The surface this binder covers, on a serine/threonine-protein kinase from Streptomyces, is a patchwork of helix, strand and loop, where charged side chains sit among hydrophobic ones and exposed backbone. Every structure and effect described here comes from computational prediction, not from measurement.

The target sequence: MLIADRYQLNHPVGRGAIGEIWHATDQVLNQPVAVKLLQPGQTDQVAATDAERFRLEAQTAARLNHPNLVGVYDFGSHDDRLYLVMELVDGRPLAQERARQSVLPPDEAAGIAAQMAAGLAAAHRHQVIHRDIKPGNVMRTTDGTVKITDFGIAASPMTPPAP

The starting binder, a 91-residue minibinder: MSELEKIKEIIREVVREELPGKNLSEEVVEDFFEMARHKMGYVGGEPRASKRSYDEARRRIVRLLDISADEVYDAFGEVKFRVREELKRSR

Here is the predicted structure of the unmutated complex.
Amino acid sequence: MLIADRYQLNHPVGRGAIGEIWHATDQVLNQPVAVKLLQPGQTDQVAATDAERFRLEAQTAARLNHPNLVGVYDFGSHDDRLYLVMELVDGRPLAQERARQSVLPPDEAAGIAAQMAAGLAAAHRHQVIHRDIKPGNVMRTTDGTVKITDFGIAASPMTPPAP
Amino acid sequence: MSELEKIKEIIREVVREELPGKNLSEEVVEDFFEMARHKMGYVGGEPRASKRSYDEARRRIVRLLDISADEVYDAFGEVKFRVREELKRSR
Repeated sequence: MLIADRYQLNHPVGRGAIGEIWHATDQVLNQPVAVKLLQPGQTDQVAATDAERFRLEAQTAARLNHPNLVGVYDFGSHDDRLYLVMELVDGRPLAQERARQSVLPPDEAAGIAAQMAAGLAAAHRHQVIHRDIKPGNVMRTTDGTVKITDFGIAASPMTPPAP
Repeated sequence: MSELEKIKEIIREVVREELPGKNLSEEVVEDFFEMARHKMGYVGGEPRASKRSYDEARRRIVRLLDISADEVYDAFGEVKFRVREELKRSR
């Protein structure tokens, strides 16, 4: 399935209550991306002013670049479905990590907190305020890098890729 | 104007705007372009650069301009955005 004549959806990598996340290819840039595609009914429930606010927030987030932030690349609608294009992260949400290990060592927890603080500082320098930081909105890559996602762009948190 | 030259001109504009008073050299432009080659796919007629090349280019910019890594990341965010918009328009 080709989104907006640009994003070739390859295979699903996750699914939430309001949408699905796909491994995709940006055919303009020839690079892998993640595409969050909302359910068809979601666009019918979004007022025109809410959609414009959503677009403006996505454009603001697209200017952010930091090792501790998940990149946001694009936002739009395709066949009455909203979509969000973002950096494809090789890792897991922190919420999933905590389910596998009930207690993190203090030094590891401090390192995660320091990386989150660096990412938030970068966002704040660009006047982006994350409204709800929680373990489901924090990814940890296989090399240990912590990345914050979901900077006020979607009505609900993105579902991260399943391992 | 070639895609490569358009990208380099975007980089010059961003550095002037986001890093005022810094000495803009061709080496700085090349290092930002190297970062773009890693964060974007095939651009400017060049293949994707490695993560190591991205990190090395960022470190060179830090030294050349005497700025922090975060200042490089912030400026590059605008480069990345404008290059993506330019390629959307031109391709």

The binder meets the kinase mainly through its fourth helix, which runs from the target's Arg125 past Asn65 and Arg63 to Asp26. Its second helix, the following loop and its tail reach target residues 28 to 31. Each variant is compared with the parent sequence, meaning the best design so far.

Lys39→Pro with Lys88→Arg, set against the parent sequence, is predicted to bind much more weakly. Arg88 gains a salt bridge to the target's Asp74, but position 39 loses its backbone hydrogen bond to the target's Gln31, and the binder's Tyr42, Phe76 and Lys80 lose contacts too. Proline may distort the second helix, though the paired substitutions leave the cause open.

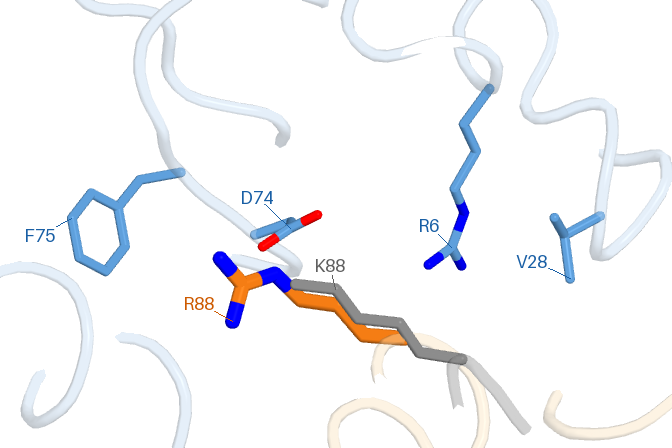
Lys88→Arg near the target's Arg6, Val28 and Asp74, with the old side chain gray, the new one orange and target residues blue. These views use one predicted model apiece and draw its polar contacts as dashes; the text counts only contacts that most of the models share.

In predicted binding, the Arg91→Tyr variant is impaired. Both side chains rest against the target's Val28, but only arginine hydrogen-bonds to its backbone. The tail of the binder seems to need that polar link as well as packing.

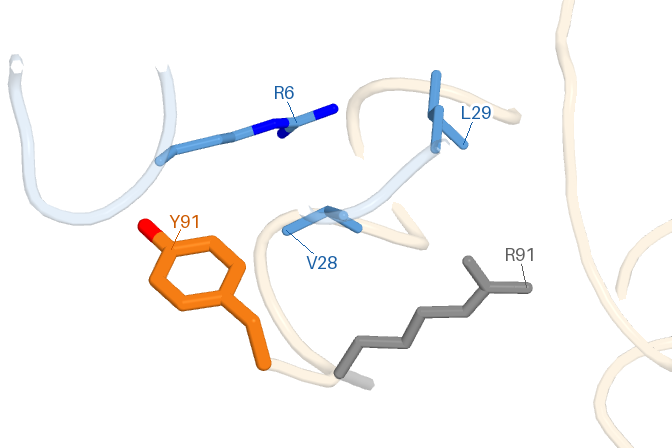
Arg91→Tyr beside the target's Arg6, Val28 and Leu29.

Gly41→Ala together with Arg91→Tyr appears detrimental to modelled binding. The hydrogen bond to the target's Val28 disappears again, as does the backbone bond between the binder's Tyr42 and the target's Leu29. Loop residue Ala41 only grazes the target, and since the tyrosine is unfavorable alone, alanine's own effect is unclear.

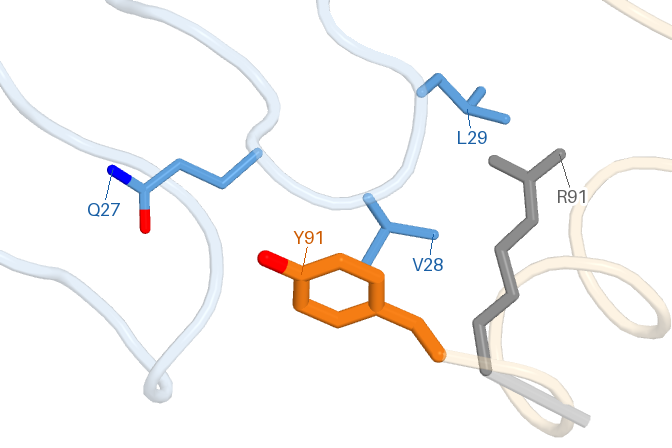
Arg91→Tyr with the target's Gln27, Val28 and Leu29.

If we introduce Lys80→Arg, we see tighter predicted binding. Lysine, on the fourth helix, hydrogen-bonds to the backbone of the target's Leu64. Arginine keeps that bond, adds the backbone of Ala62 and lies against the target's Tyr73, although the binder's Phe76 leaves Asn65. The broad, flat guanidinium group probably suits a site offering both carbonyl oxygens and an aromatic ring. Arg80 joins the parent sequence.

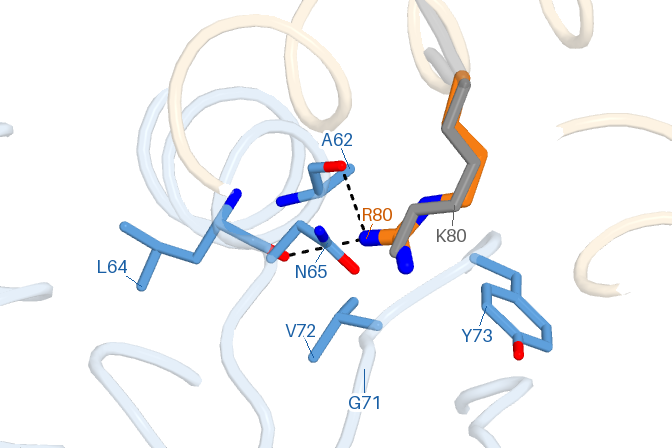
Lys80→Arg among the target's Ala62, Leu64, Asn65 and Tyr73.

Carrying Tyr73→Gln, the binder is expected to be far weaker than the parent sequence. Glutamine keeps the backbone hydrogen bond to the target's Asn65 and adds a side-chain one, but gives up the ring's packing on Pro67. The binder's Asp70 also loses its bond to His66. New contacts from the binder's Tyr54 and Phe76 to Asn65 apparently cannot compensate.

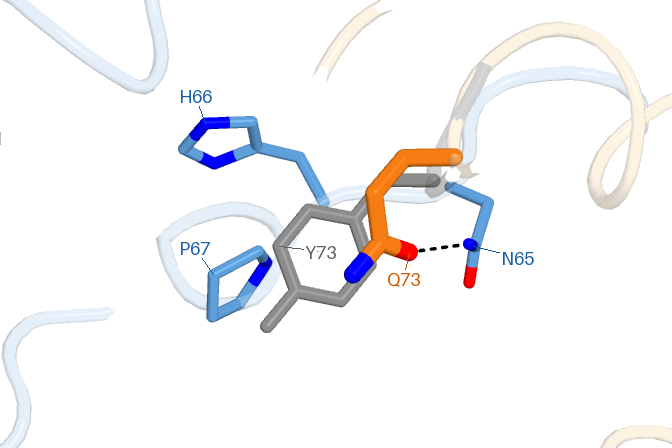
Tyr73→Gln beside the target's Asn65, His66 and Pro67.

With Glu78→Lys, the binder is predicted to engage the target much less readily, and no reliable bound arrangement emerges. Glutamate forms a salt bridge from the fourth helix to the target's Arg63, so reversing its charge plausibly turns attraction into repulsion.

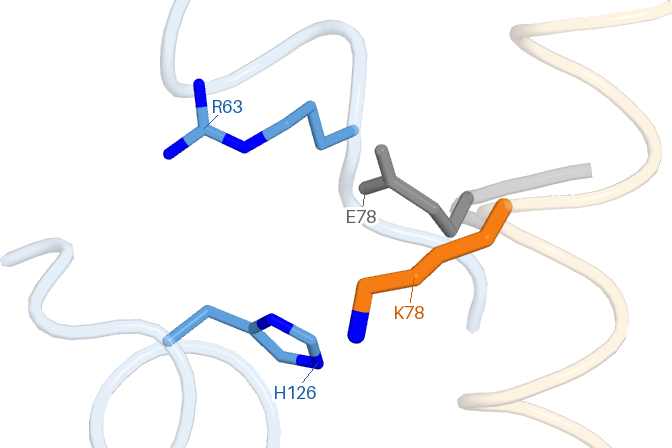
Glu78→Lys near the target's Arg63 and His126.

Gly41→Ser plus Arg84→His comes out far weaker than the parent sequence in the prediction. Arg84, on the fourth helix, forms a salt bridge with the target's Asp26 and a hydrogen bond with Gln31. Histidine trades these for contacts with the target's Tyr73 backbone and Asp74. Ser41 gains a backbone bond to Gln31, while the binder's Tyr42 and Arg91 lose their hydrogen bonds. Either substitution could contribute.

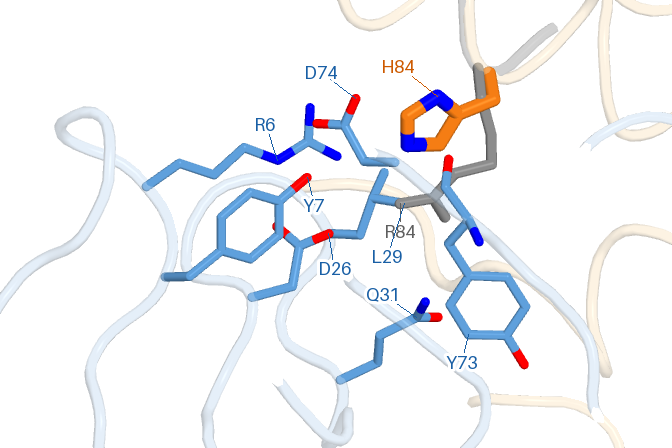
Arg84→His with the target's Asp26, Gln31, Tyr73 and Asp74.

The variant with Lys39→His and Gly41→Ala shows improved computed binding. Histidine hydrogen-bonds to the target's Gln31 through its side chain, where lysine used its backbone. Ala41 now nestles against Asn30 and takes over the backbone bond to Leu29 from the binder's Tyr42, while Lys88 loses a salt bridge to the target's Asp74. The loop seems to sit more snugly, but neither substitution can claim the credit alone. Both enter the parent sequence.

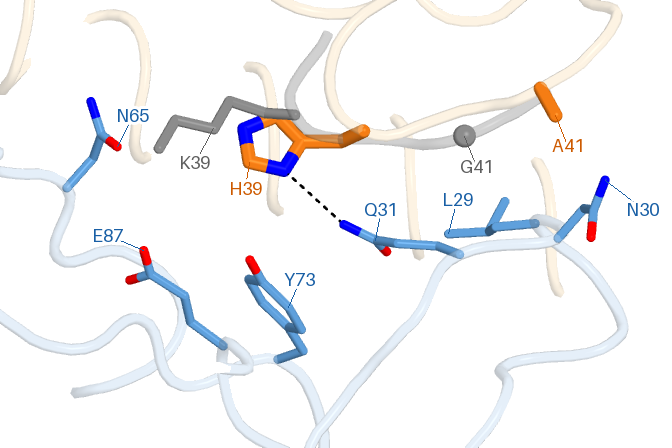
Lys39→His and Gly41→Ala near the target's Leu29, Asn30 and Gln31.

Asp70→Asn combined with Arg91→Tyr looks harmful to predicted binding. Neutral asparagine still hydrogen-bonds to the target's His66 and touches Arg125, but cannot form aspartate's salt bridge with it. Tyr91 again lacks the bond to Val28, so the cost cannot be pinned on the missing charge.

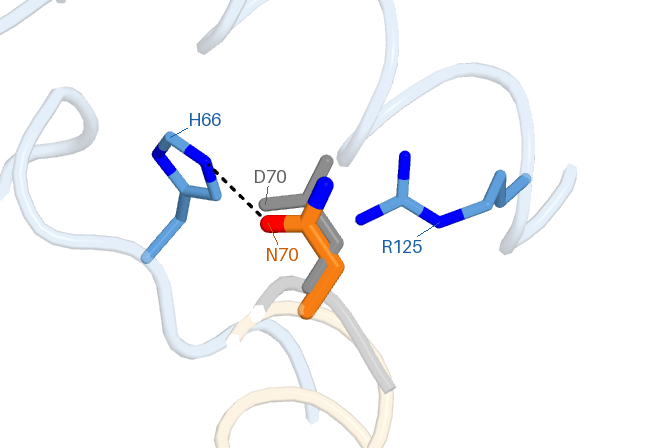
Asp70→Asn beside the target's His66 and Arg125.

Introducing Arg48→Leu and Arg91→Leu gives looser modelled binding. Loop residue Arg48 only skims target residues 30 to 32, and leucine makes no lasting contact. Leu91 touches the target's Val28 but has no side-chain donor for its backbone. The binder's Ala41 also loses its hold as Tyr42 settles onto Gln31 and Pro32, and the substitutions' effects cannot be separated.

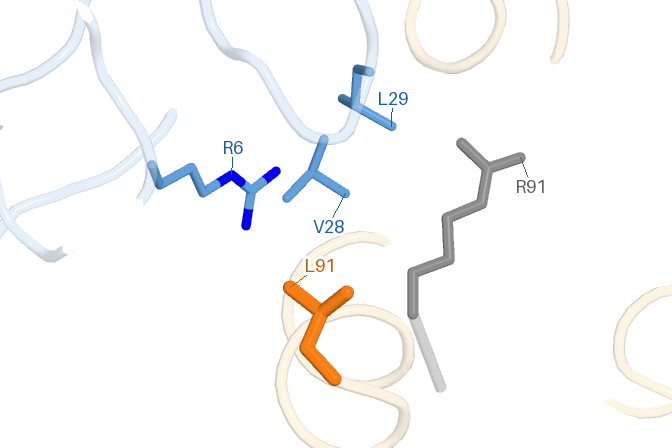
Arg91→Leu near the target's Arg6, Val28 and Leu29.

Carrying Arg91→Tyr alone, the binder is predicted to be weaker than the current parent sequence. As on the starting design, the packing survives and the hydrogen bond to the target's Val28 goes. A restored salt bridge from the binder's Lys88 to the target's Asp74 does not appear to repay the loss.

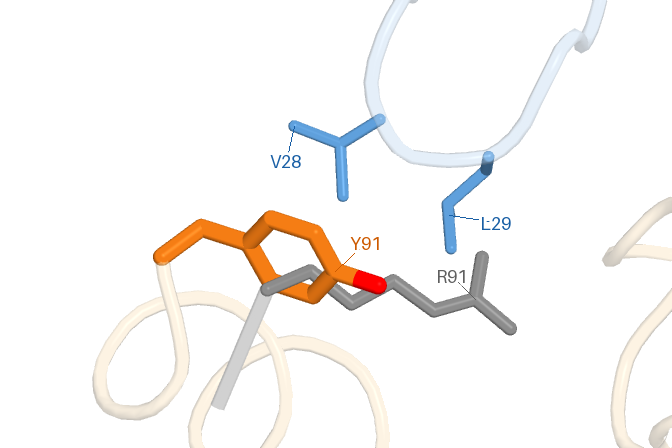
Arg91→Tyr beside the target's Val28 and Leu29.

Given Arg84→Gln, the binder is expected to bind less readily. Glutamine stays against the target's Leu29 but loses Asp26, Gln31 and Tyr73. Arginine's reach and charge seem worth having here, even with the target's positively charged Arg6 close by.

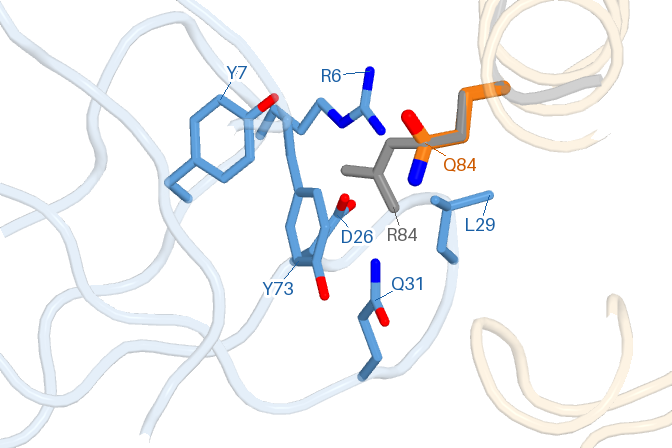
Arg84→Gln among the target's Arg6, Asp26, Leu29, Gln31 and Tyr73.

Tyr73→Arg with Arg80→Gln is computed to be far weaker than the parent sequence, with no trustworthy placement on the target. The pair removes both the ring that covers the target's Pro67 and the arginine that bonds to Ala62, Leu64 and, in this parent, Asn65. Either loss might be responsible.

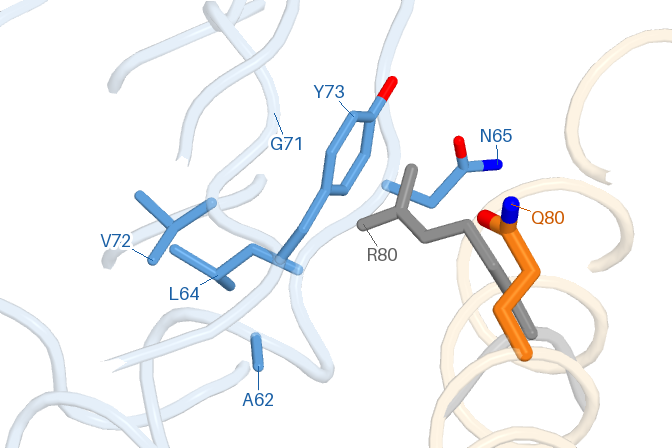
Arg80→Gln, laid onto the parent's pose, near the target's Ala62, Leu64, Asn65 and Tyr73.

For Arg80→Gln with Arg91→Lys, predicted binding is severely impaired. Gln80 merely brushes the target's Ala62 and Leu64. Lys91 keeps the positive charge and the packing on Val28, yet misses its backbone. Farther away, the binder's Ala41 loses its contacts and Arg84 parts from Asp26, so the damage extends beyond the substituted sites.

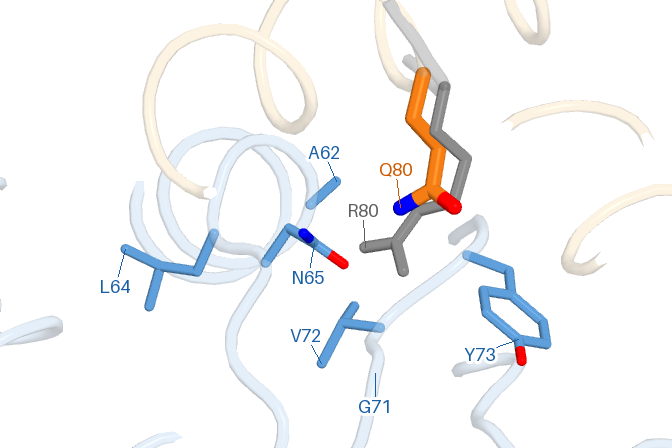
Arg80→Gln with the target's Ala62, Leu64, Asn65 and Tyr73.

Arg84→Glu appears highly detrimental to predicted binding, leaving no convincing complex. It puts a negative charge where arginine pairs with the target's Asp26. Repulsion would explain why glutamate costs so much when neutral glutamine costs less.

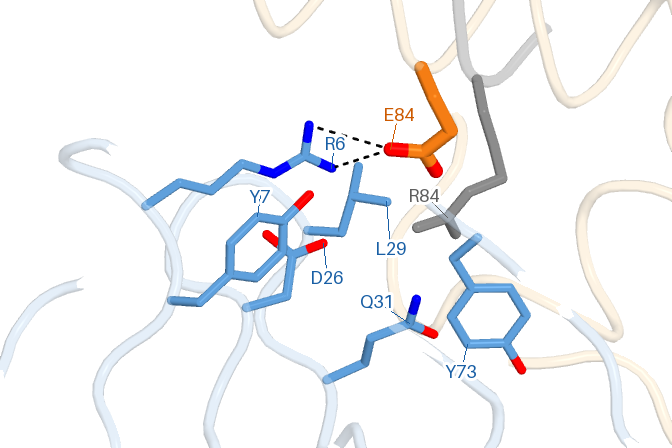
Arg84→Glu near the target's Arg6, Asp26 and Gln31.

If we make Arg80→Gln by itself, modelled binding is much looser. The shorter, neutral side chain just grazes the target's Asn65, giving up arginine's hydrogen bonds and its packing on the target's Tyr73. The binder's Arg84 also loses Asp26 and Leu29, suggesting that Arg80 helps seat the helix. This substitution is thus enough for a large loss, and could account for the paired variants that contain it.

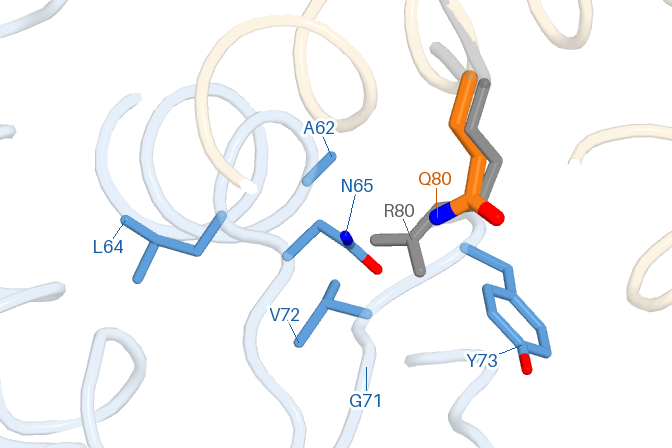
Arg80→Gln among the target's Ala62, Leu64, Asn65, Gly71, Val72 and Tyr73.

The best design overall carries Lys39→His, Gly41→Ala and Lys80→Arg. It is predicted to bind better than the start, with a confidently modelled interface.

Its sequence: MSELEKIKEIIREVVREELPGKNLSEEVVEDFFEMARHHMAYVGGEPRASKRSYDEARRRIVRLLDISADEVYDAFGEVRFRVREELKRSR

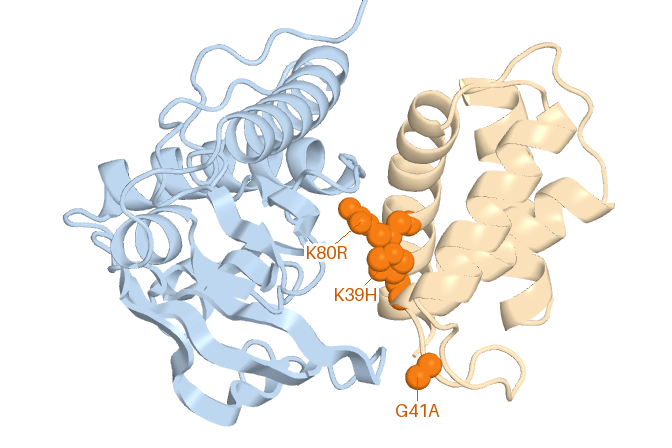
The final complex, with the target pale blue, the binder pale orange and side chains that differ from the start as orange spheres.

For this target, the predictions favor a binder anchored by its fourth helix. Position 80 does best with arginine, reaching the backbone of the target's Ala62 and Leu64; lysine does less well and glutamine poorly. Position 84 favors arginine facing the target's Asp26, position 78 an acid facing Arg63, and position 73 an aromatic ring over Pro67. The binder's Asp70 and Asp74 pair with the target's Arg125, and Phe81 covers Ala62 and Arg63, though none of these is tested alone.

At the edge of the site, the predictions favor Arg91 for its hydrogen bond to the target's Val28, which tyrosine, leucine and lysine all miss, and His39 with Ala41, as a pair, against target residues 29 to 31. They argue against reversing the charge at binder position 78 or 84, shortening the arginines at 80 and 84 to glutamine, or trading the ring at 73 for an extra hydrogen bond. Proline at 39 is also suspect.